# Side-chain replacements in a minibinder against an Actinomyces DUF3848 protein

The target was a DUF3848 domain-containing protein from Actinomyces.

Target sequence: MMKARLIKLHETLFAEMAKTLTPEEIGRLGEEDARGLVARVYSELELRVGKRLCAALSDAEIEEFGDIIDDPESGEIASAVWLEAHCPNYREIVDNTMAEVIEETVEVIAALLRVGVTAAGAPEAVSES

Starting binder sequence: MEMTKEQKEAKEEIMELKEETFYLYFKGELTEEKADEIVEKIEKAMKKYSSKHGGIFFTLLFL

Here is the predicted structure of the unmutated complex.
Amino acid sequence: MMKARLIKLHETLFAEMAKTLTPEEIGRLGEEDARGLVARVYSELELRVGKRLCAALSDAEIEEFGDIIDDPESGEIASAVWLEAHCPNYREIVDNTMAEVIEETVEVIAALLRVGVTAAGAPEAVSES
Amino acid sequence: MEMTKEQKEAKEEIMELKEETFYLYFKGELTEEKADEIVEKIEKAMKKYSSKHGGIFFTLLFL
């Protein structure tokens, strides 16, 4: 379950990079650039999803969820089942937030790469199909 | 309420492992076996967190 979700994020991130950046621009990204890009995505995603889930749940529900997570008898499935019962749109929240953060982060890296190329790039990745 | 040294190190380890996985994926070098190995390390590191630190909702439910 965790492996599939990890891979989905990385596939989504790479797909947005391929949509927004040219092959030459992608080829200019080294190990530190790739690591920094994904670290920014995960950090921002954690903050936004946490805020949005906390806004969707009552204080009592947040406390109950914390108890489930801290229970050594609980697994990943118990947490997912609980969230679907108490926040049936949580997958939508996570998926929409992931798309937002990835798109925004890739646009930032594209703008940074184009500053080095005298701004001849294409900040309009959405329109460039 | 403040994270212990061990929890801070675990959070950093999880981020490093996520970065490594993406970089391997980016290079086209992420094998199924390597991905399984990294996920197992992440799962072990996540057990050092608790809900009291606020990040656990995201770590468990997102991934």

All structures and binding changes were predicted by computation, not measured in the laboratory.

## Aromatic and charged contacts across the three binder helices

The first design carried F58->W in helix 3, where the phenylalanine lay against target E46. For the binder in complex with the target, the replacement was predicted to be about affinity-neutral, and it was not retained. The tryptophan met target L53 instead, perhaps exchanging one contact for another of similar value.

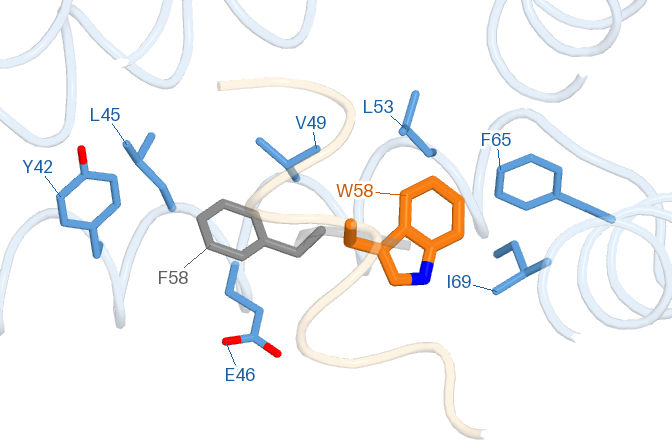
F58->W near target E46, V49 and L53, with the old side chain in gray, the new one in orange and target residues in blue. These views use one predicted model apiece and draw its polar contacts as dashes; the text goes by what most predictions agree on, which may be fewer bonds.

E32->W, in helix 2, replaced a glutamate that formed a salt bridge with target K3. Introduced into the starting binder, it produced a large loss in predicted binding. The variant could not be placed on the target with confidence, so loss of the charge pair was only a plausible cause.

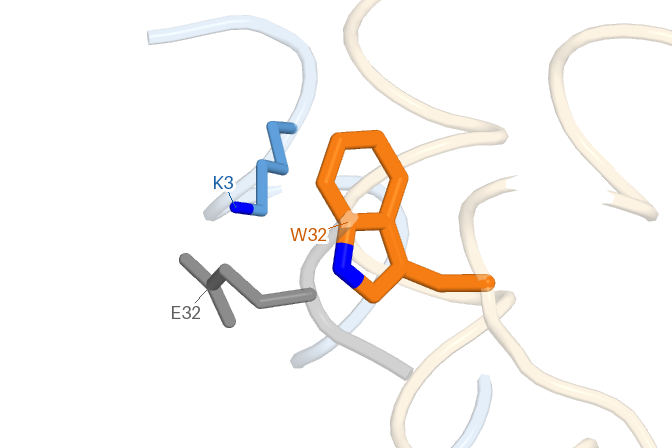
E32->W beside target K3, with the variant superimposed on the earlier design's pose.

Y25->S removed a helix 1 ring that touched target H10, E11 and F14. Here the replacement raised predicted binding, giving a new best design so far. The serine kept only the contact with target F14, which binder F22 now also reached. A smaller side chain may have let these two phenylalanines settle together.

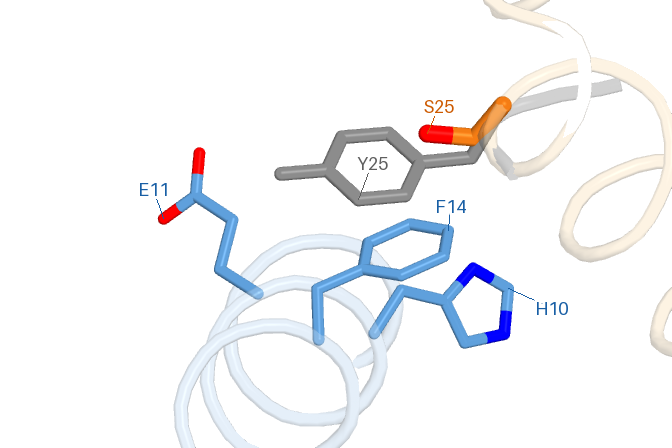
Y25->S with target H10, E11 and F14.

I56->W enlarged a helix 3 residue that rested on target I69. The prediction amounted to a loss for binding relative to the best design so far. The tryptophan lay among target L53, C54, L57, I62 and F65. Although these partners were hydrophobic, accommodating the rigid ring may have compromised the fit of the helix.

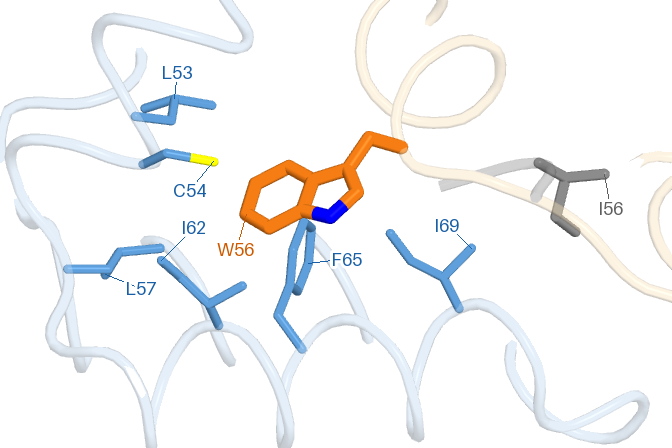
I56->W among target L53, C54, L57, I62, F65 and I69, with the old binder superimposed on the new pose.

E43->V replaced a helix 2 glutamate that touched target M2 and, in the starting complex, sat near the like charge of target E76. With valine in the binder, computed affinity fell sharply. The M2 contact persisted, so the contacts did not explain the result. Valine's weaker preference for helices was one possible factor.

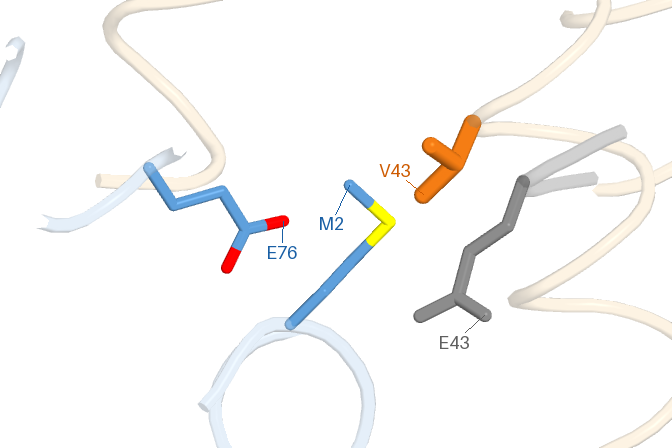
E43->V with target M2 and E76.

## Helix 1 and the surface around target H10 and E31

The next design combined T21->I and Y23->K. The threonine had touched target L6 and H10, and the tyrosine target E31. Together, the replacements greatly impaired modelled binding. Binder I21 still met target H10, and binder K23 still met target E31, but binder E19 lost its packing against target V38 and A39, and binder F26 parted from target M17. This suggested a poorer seating of helix 1 that could not be assigned to either replacement alone.

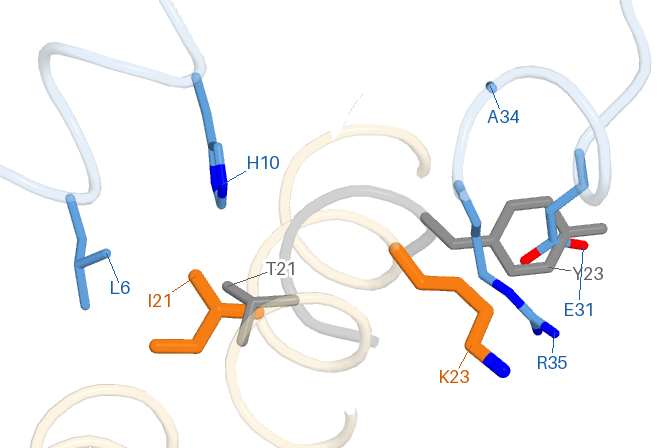
T21->I and Y23->K with target L6, H10, E31, A34 and R35.

T21->S removed a methyl group from the same threonine beside target L6 and H10. In the modelled complex this was an affinity-enhancing change, and it joined S25 in the best design so far. The serine formed a hydrogen bond with target H10, probably because the smaller residue could orient its hydroxyl more freely. Binder S25 also reached H10, binder K11 formed a salt bridge with target E46, and binder I56 met target I62, although binder K18 left target L6.

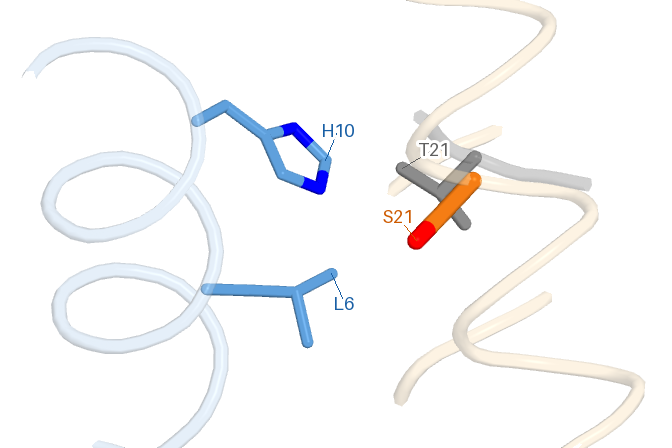
T21->S with target L6 and H10.

Y23->W enlarged the ring lying against target E31. Introduced into the best design so far, it produced essentially no net change in predicted binding and was set aside. The indole covered target G30, E31 and A34, and binder F57 gained target E46. These additions may have been offset as binder F26 lost target A34 and binder I56 lost target I62 and I69.

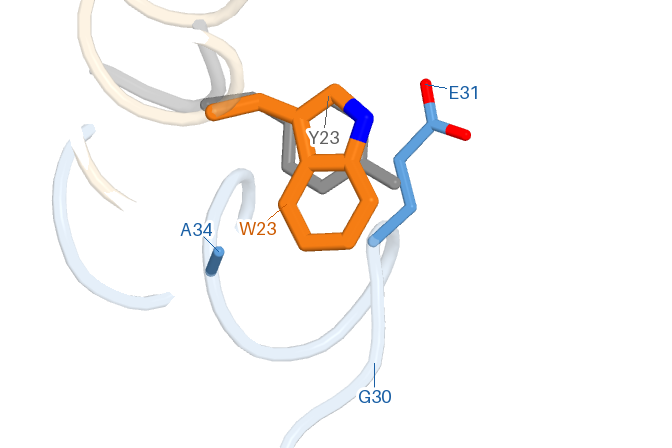
Y23->W with target G30, E31 and A34.

E20->Y in helix 1 was paired with L30->N in the following loop. The glutamate had only grazed target R35, and the leucine target I7 and H10. Here the pair lowered predicted binding greatly. Neither new residue held a consistent contact, binder S21 and S25 lost their interactions with target H10, and the salt bridge from binder K11 to target E46 disappeared. One or both original residues may have supported the interface indirectly.

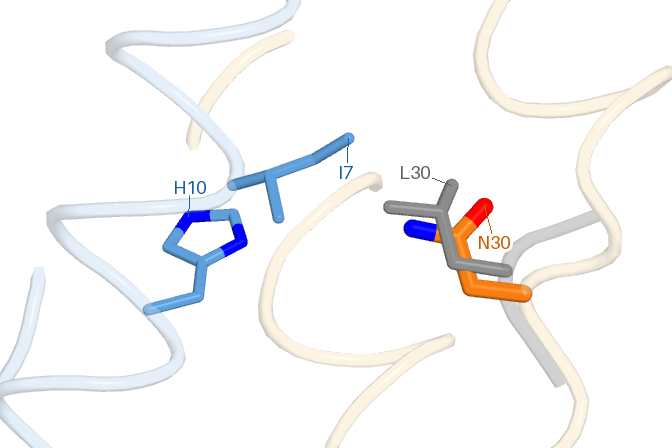
L30->N with target I7 and H10.

## Helix 3 near target E46 and helix 2 near target K3

I56->M placed a flexible chain where isoleucine touched target I62, F65 and I69. By the prediction it was of little consequence for binding, and it was not kept. The binder shifted, leaving methionine only brushing target E46, while binder F58 gained target G50, L53 and C54. That packing possibly balanced the loss of the binder's K11 salt bridge and of the contact between binder F57 and target C54.

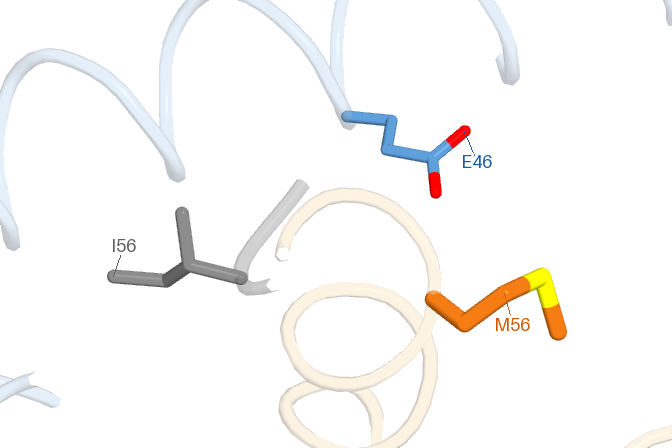
I56->M near target E46, with the old binder superimposed on the new pose.

F58->M changed a residue that had no persistent target contact in the best design so far. With this replacement in the binder, expected affinity roughly held, and phenylalanine stayed. The methionine made marginal contact with target E46. Binder A35 gained target K3, binder L63 moved its backbone hydrogen bond from target R5 to Y90, and the binder's K11 salt bridge was lost, in what seemed an even exchange.

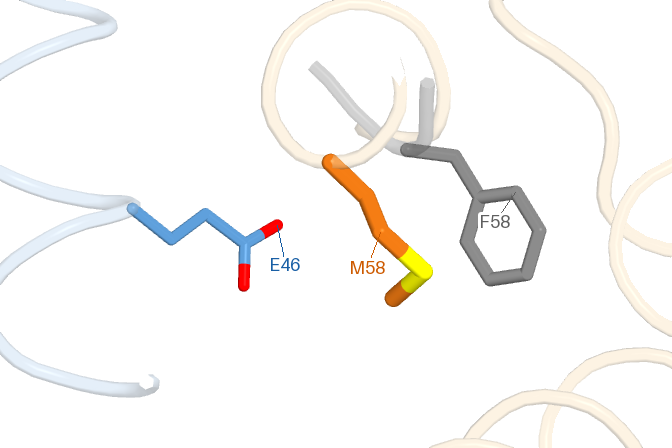
F58->M near target E46.

A35->L extended a helix 2 residue that scarcely reached target K3. It hardly moved predicted binding and was not adopted. The leucine lay against target K3 and I7, but binder S25 lost target H10, which may have cancelled any benefit from the added packing.

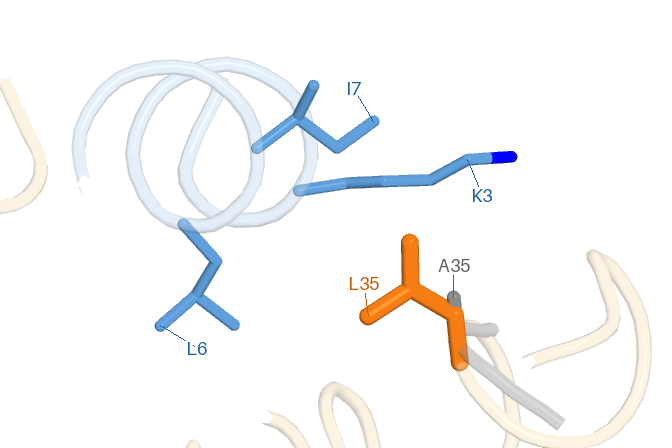
A35->L with target K3, L6 and I7.

## Hydrophobic surfaces facing helices 1 and 3

K18->L replaced a helix 1 lysine that leaned on target Y42. For the binder in complex with the target, this was computed to be affinity-enhancing, and the variant became the best design so far. Leucine kept the Y42 contact, probably suiting the ring without the cost of partly burying a charge. Salt bridges appeared from binder E16 to target R35 and from binder K52 to target E63, and binder A35 met target K3. Binder I56 and F57 lost target I62 and C54, respectively.

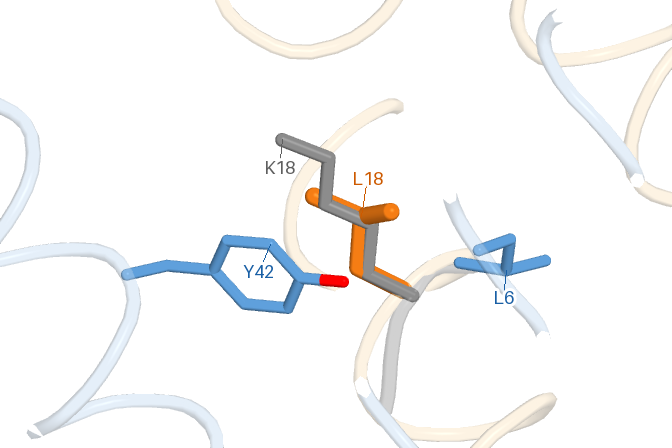
K18->L with target L6 and Y42.

Y23->W was then combined with L60->V. The tyrosine touched target E31, while the helix 3 leucine touched target L53, F65 and L83 and had a backbone hydrogen bond to target R91. Introduced into the best design so far, the pair produced a gain in predicted binding, and both were carried forward. The tryptophan again covered target G30, E31 and A34, and the valine kept the leucine's partners except L83. Binder F26 lost target A34, and binder K52 lost salt bridges to target E63 and D67. Because Y23->W had been neutral in an earlier background, the gain could have reflected the valine, the pairing or the changed background.

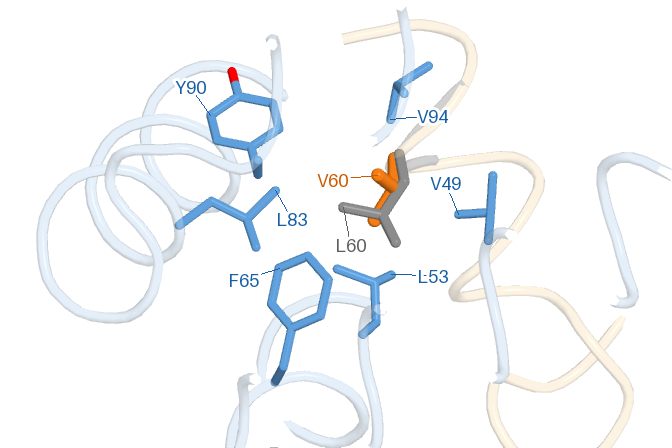
L60->V among target V49, L53, F65, L83, Y90 and V94.

F62->R put a charge near the end of helix 3, where phenylalanine touched target M2. Here the replacement lowered computed binding. The arginine made a backbone hydrogen bond with target R5 but gave up M2. Binder V60 also lost target L53 and F65, and binder L63 lost target S79, suggesting that the ring had helped seat this end of the binder.

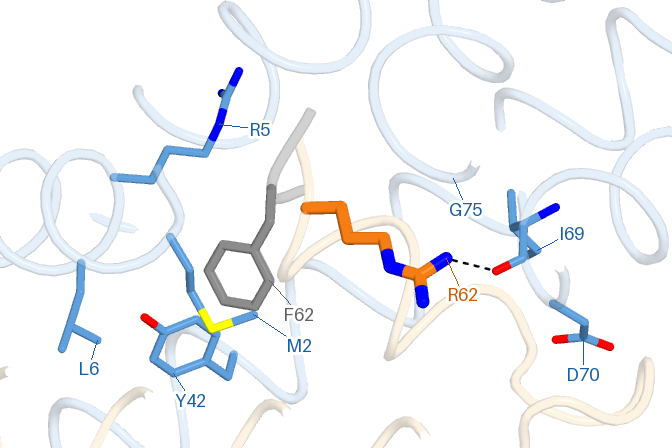
F62->R near target M2, R5, L6 and Y42.

I56->M and F58->M were next made together. The isoleucine touched target F65 and I69, whereas the phenylalanine lacked a stable partner. The prediction indicated a gain for binding, and this became the best design so far. Binder M56 kept both contacts, M58 lay against target E46, and binder Y49 gained packing and a hydrogen bond with that glutamate. Binder K52 reached target G66, while binder F57 left target L45, E46 and V49. Each methionine had been neutral alone in an earlier background, so their flexibility may have helped only jointly or after the intervening replacements.

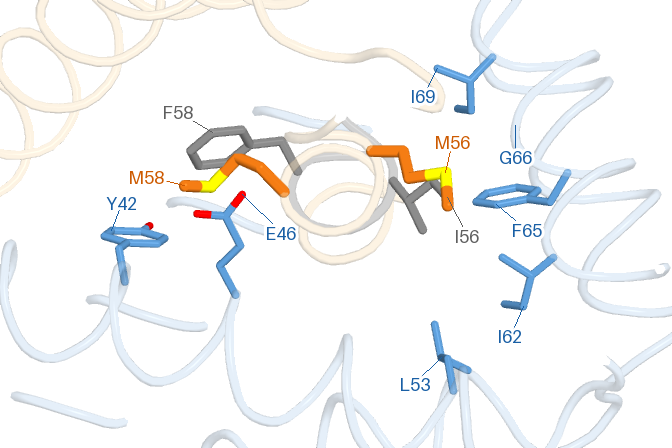
I56->M and F58->M near target E46, L53, F65, G66 and I69.

## Charge pairs at target R35 and K3

E16->D shortened a helix 1 side chain that formed a salt bridge with target R35. With aspartate in the binder, predicted affinity stayed about level, and glutamate was retained. The salt bridge survived and binder L63 gained target Y90. Either acid seemed long enough to reach the flexible arginine.

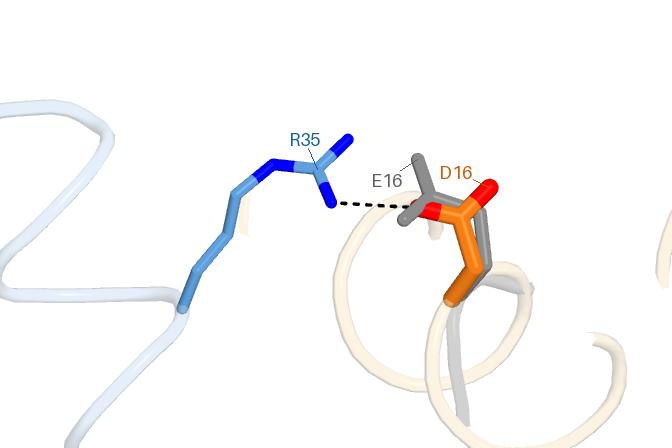
E16->D with target R35.

K8->R, at a helix 1 position with no lasting target contact, was combined with E16->D at the partner of target R35. The pair did not appreciably move modelled binding, and neither was kept. The new arginine found no regular partner and the aspartate preserved the salt bridge, as might be expected of replacements that conserved charge.

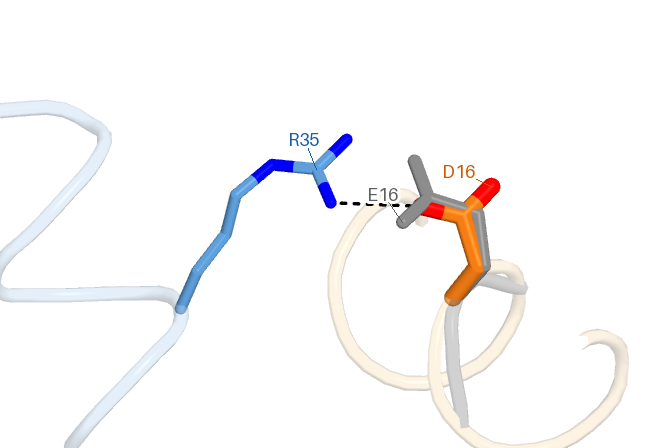
E16->D beside target R35 in the design that also carried K8->R.

D36->E lengthened a helix 2 residue that formed a salt bridge with target K3. In the predicted complex this was an approximately affinity-neutral change, and aspartate stayed. Glutamate maintained the bridge and added packing against the lysine, suggesting that charge mattered more than length.

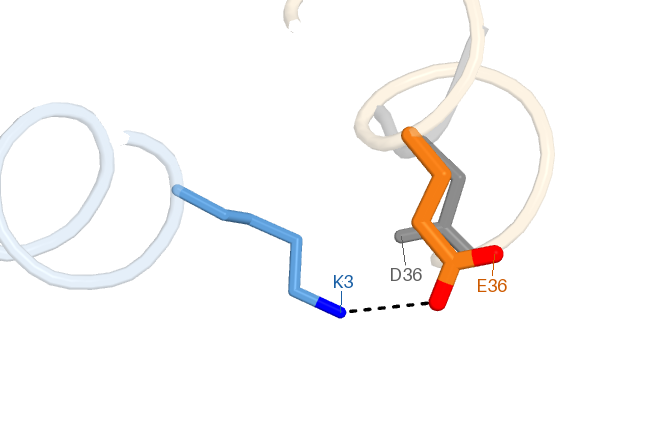
D36->E with target K3.

## The whole interface

The best design overall carried K18->L, T21->S, Y23->W, Y25->S, I56->M, F58->M and L60->V. It was predicted to bind far better than the starting binder, and its interface was modelled with confidence.

Final binder sequence: MEMTKEQKEAKEEIMELLEESFWLSFKGELTEEKADEIVEKIEKAMKKYSSKHGGMFMTVLFL

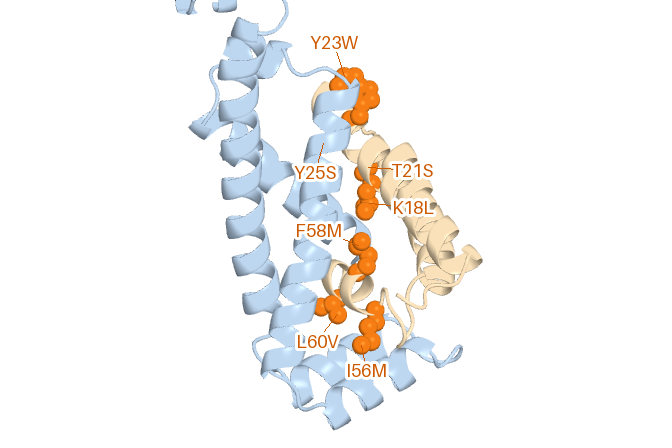
The final complex, with the target in pale blue, the binder in pale orange and side chains that differ from the start as orange spheres.

Along binder helix 1, the predictions favored serines at 21 and 25 beside target H10, and leucine over lysine at 18 against target Y42. Binder M15, E19, F22 and F26 supplied much of the surrounding contact but were never varied. Either acid served at 16 opposite target R35. On helix 2, they favored keeping E32 and an acid at 36 opposite target K3, and E43 beside target M2.

On binder helix 3, they favored hydrophobic side chains: flexible methionines at 56 and 58 facing target F65, I69 and E46, valine at 60 against target L53 and F65, and phenylalanine at 62 against target M2 and Y42. The methionines improved predicted binding only when introduced as a pair, and V60 was tested only alongside W23.

The predictions disfavored tryptophan at binder positions 32 and 56, valine at 43, arginine at 62, and the combinations of I21 with K23 and Y20 with N30. Overall, they favored small polar residues around target H10, preserved charge pairs and nonpolar side chains that fit, while extra bulk alone brought no predicted gain.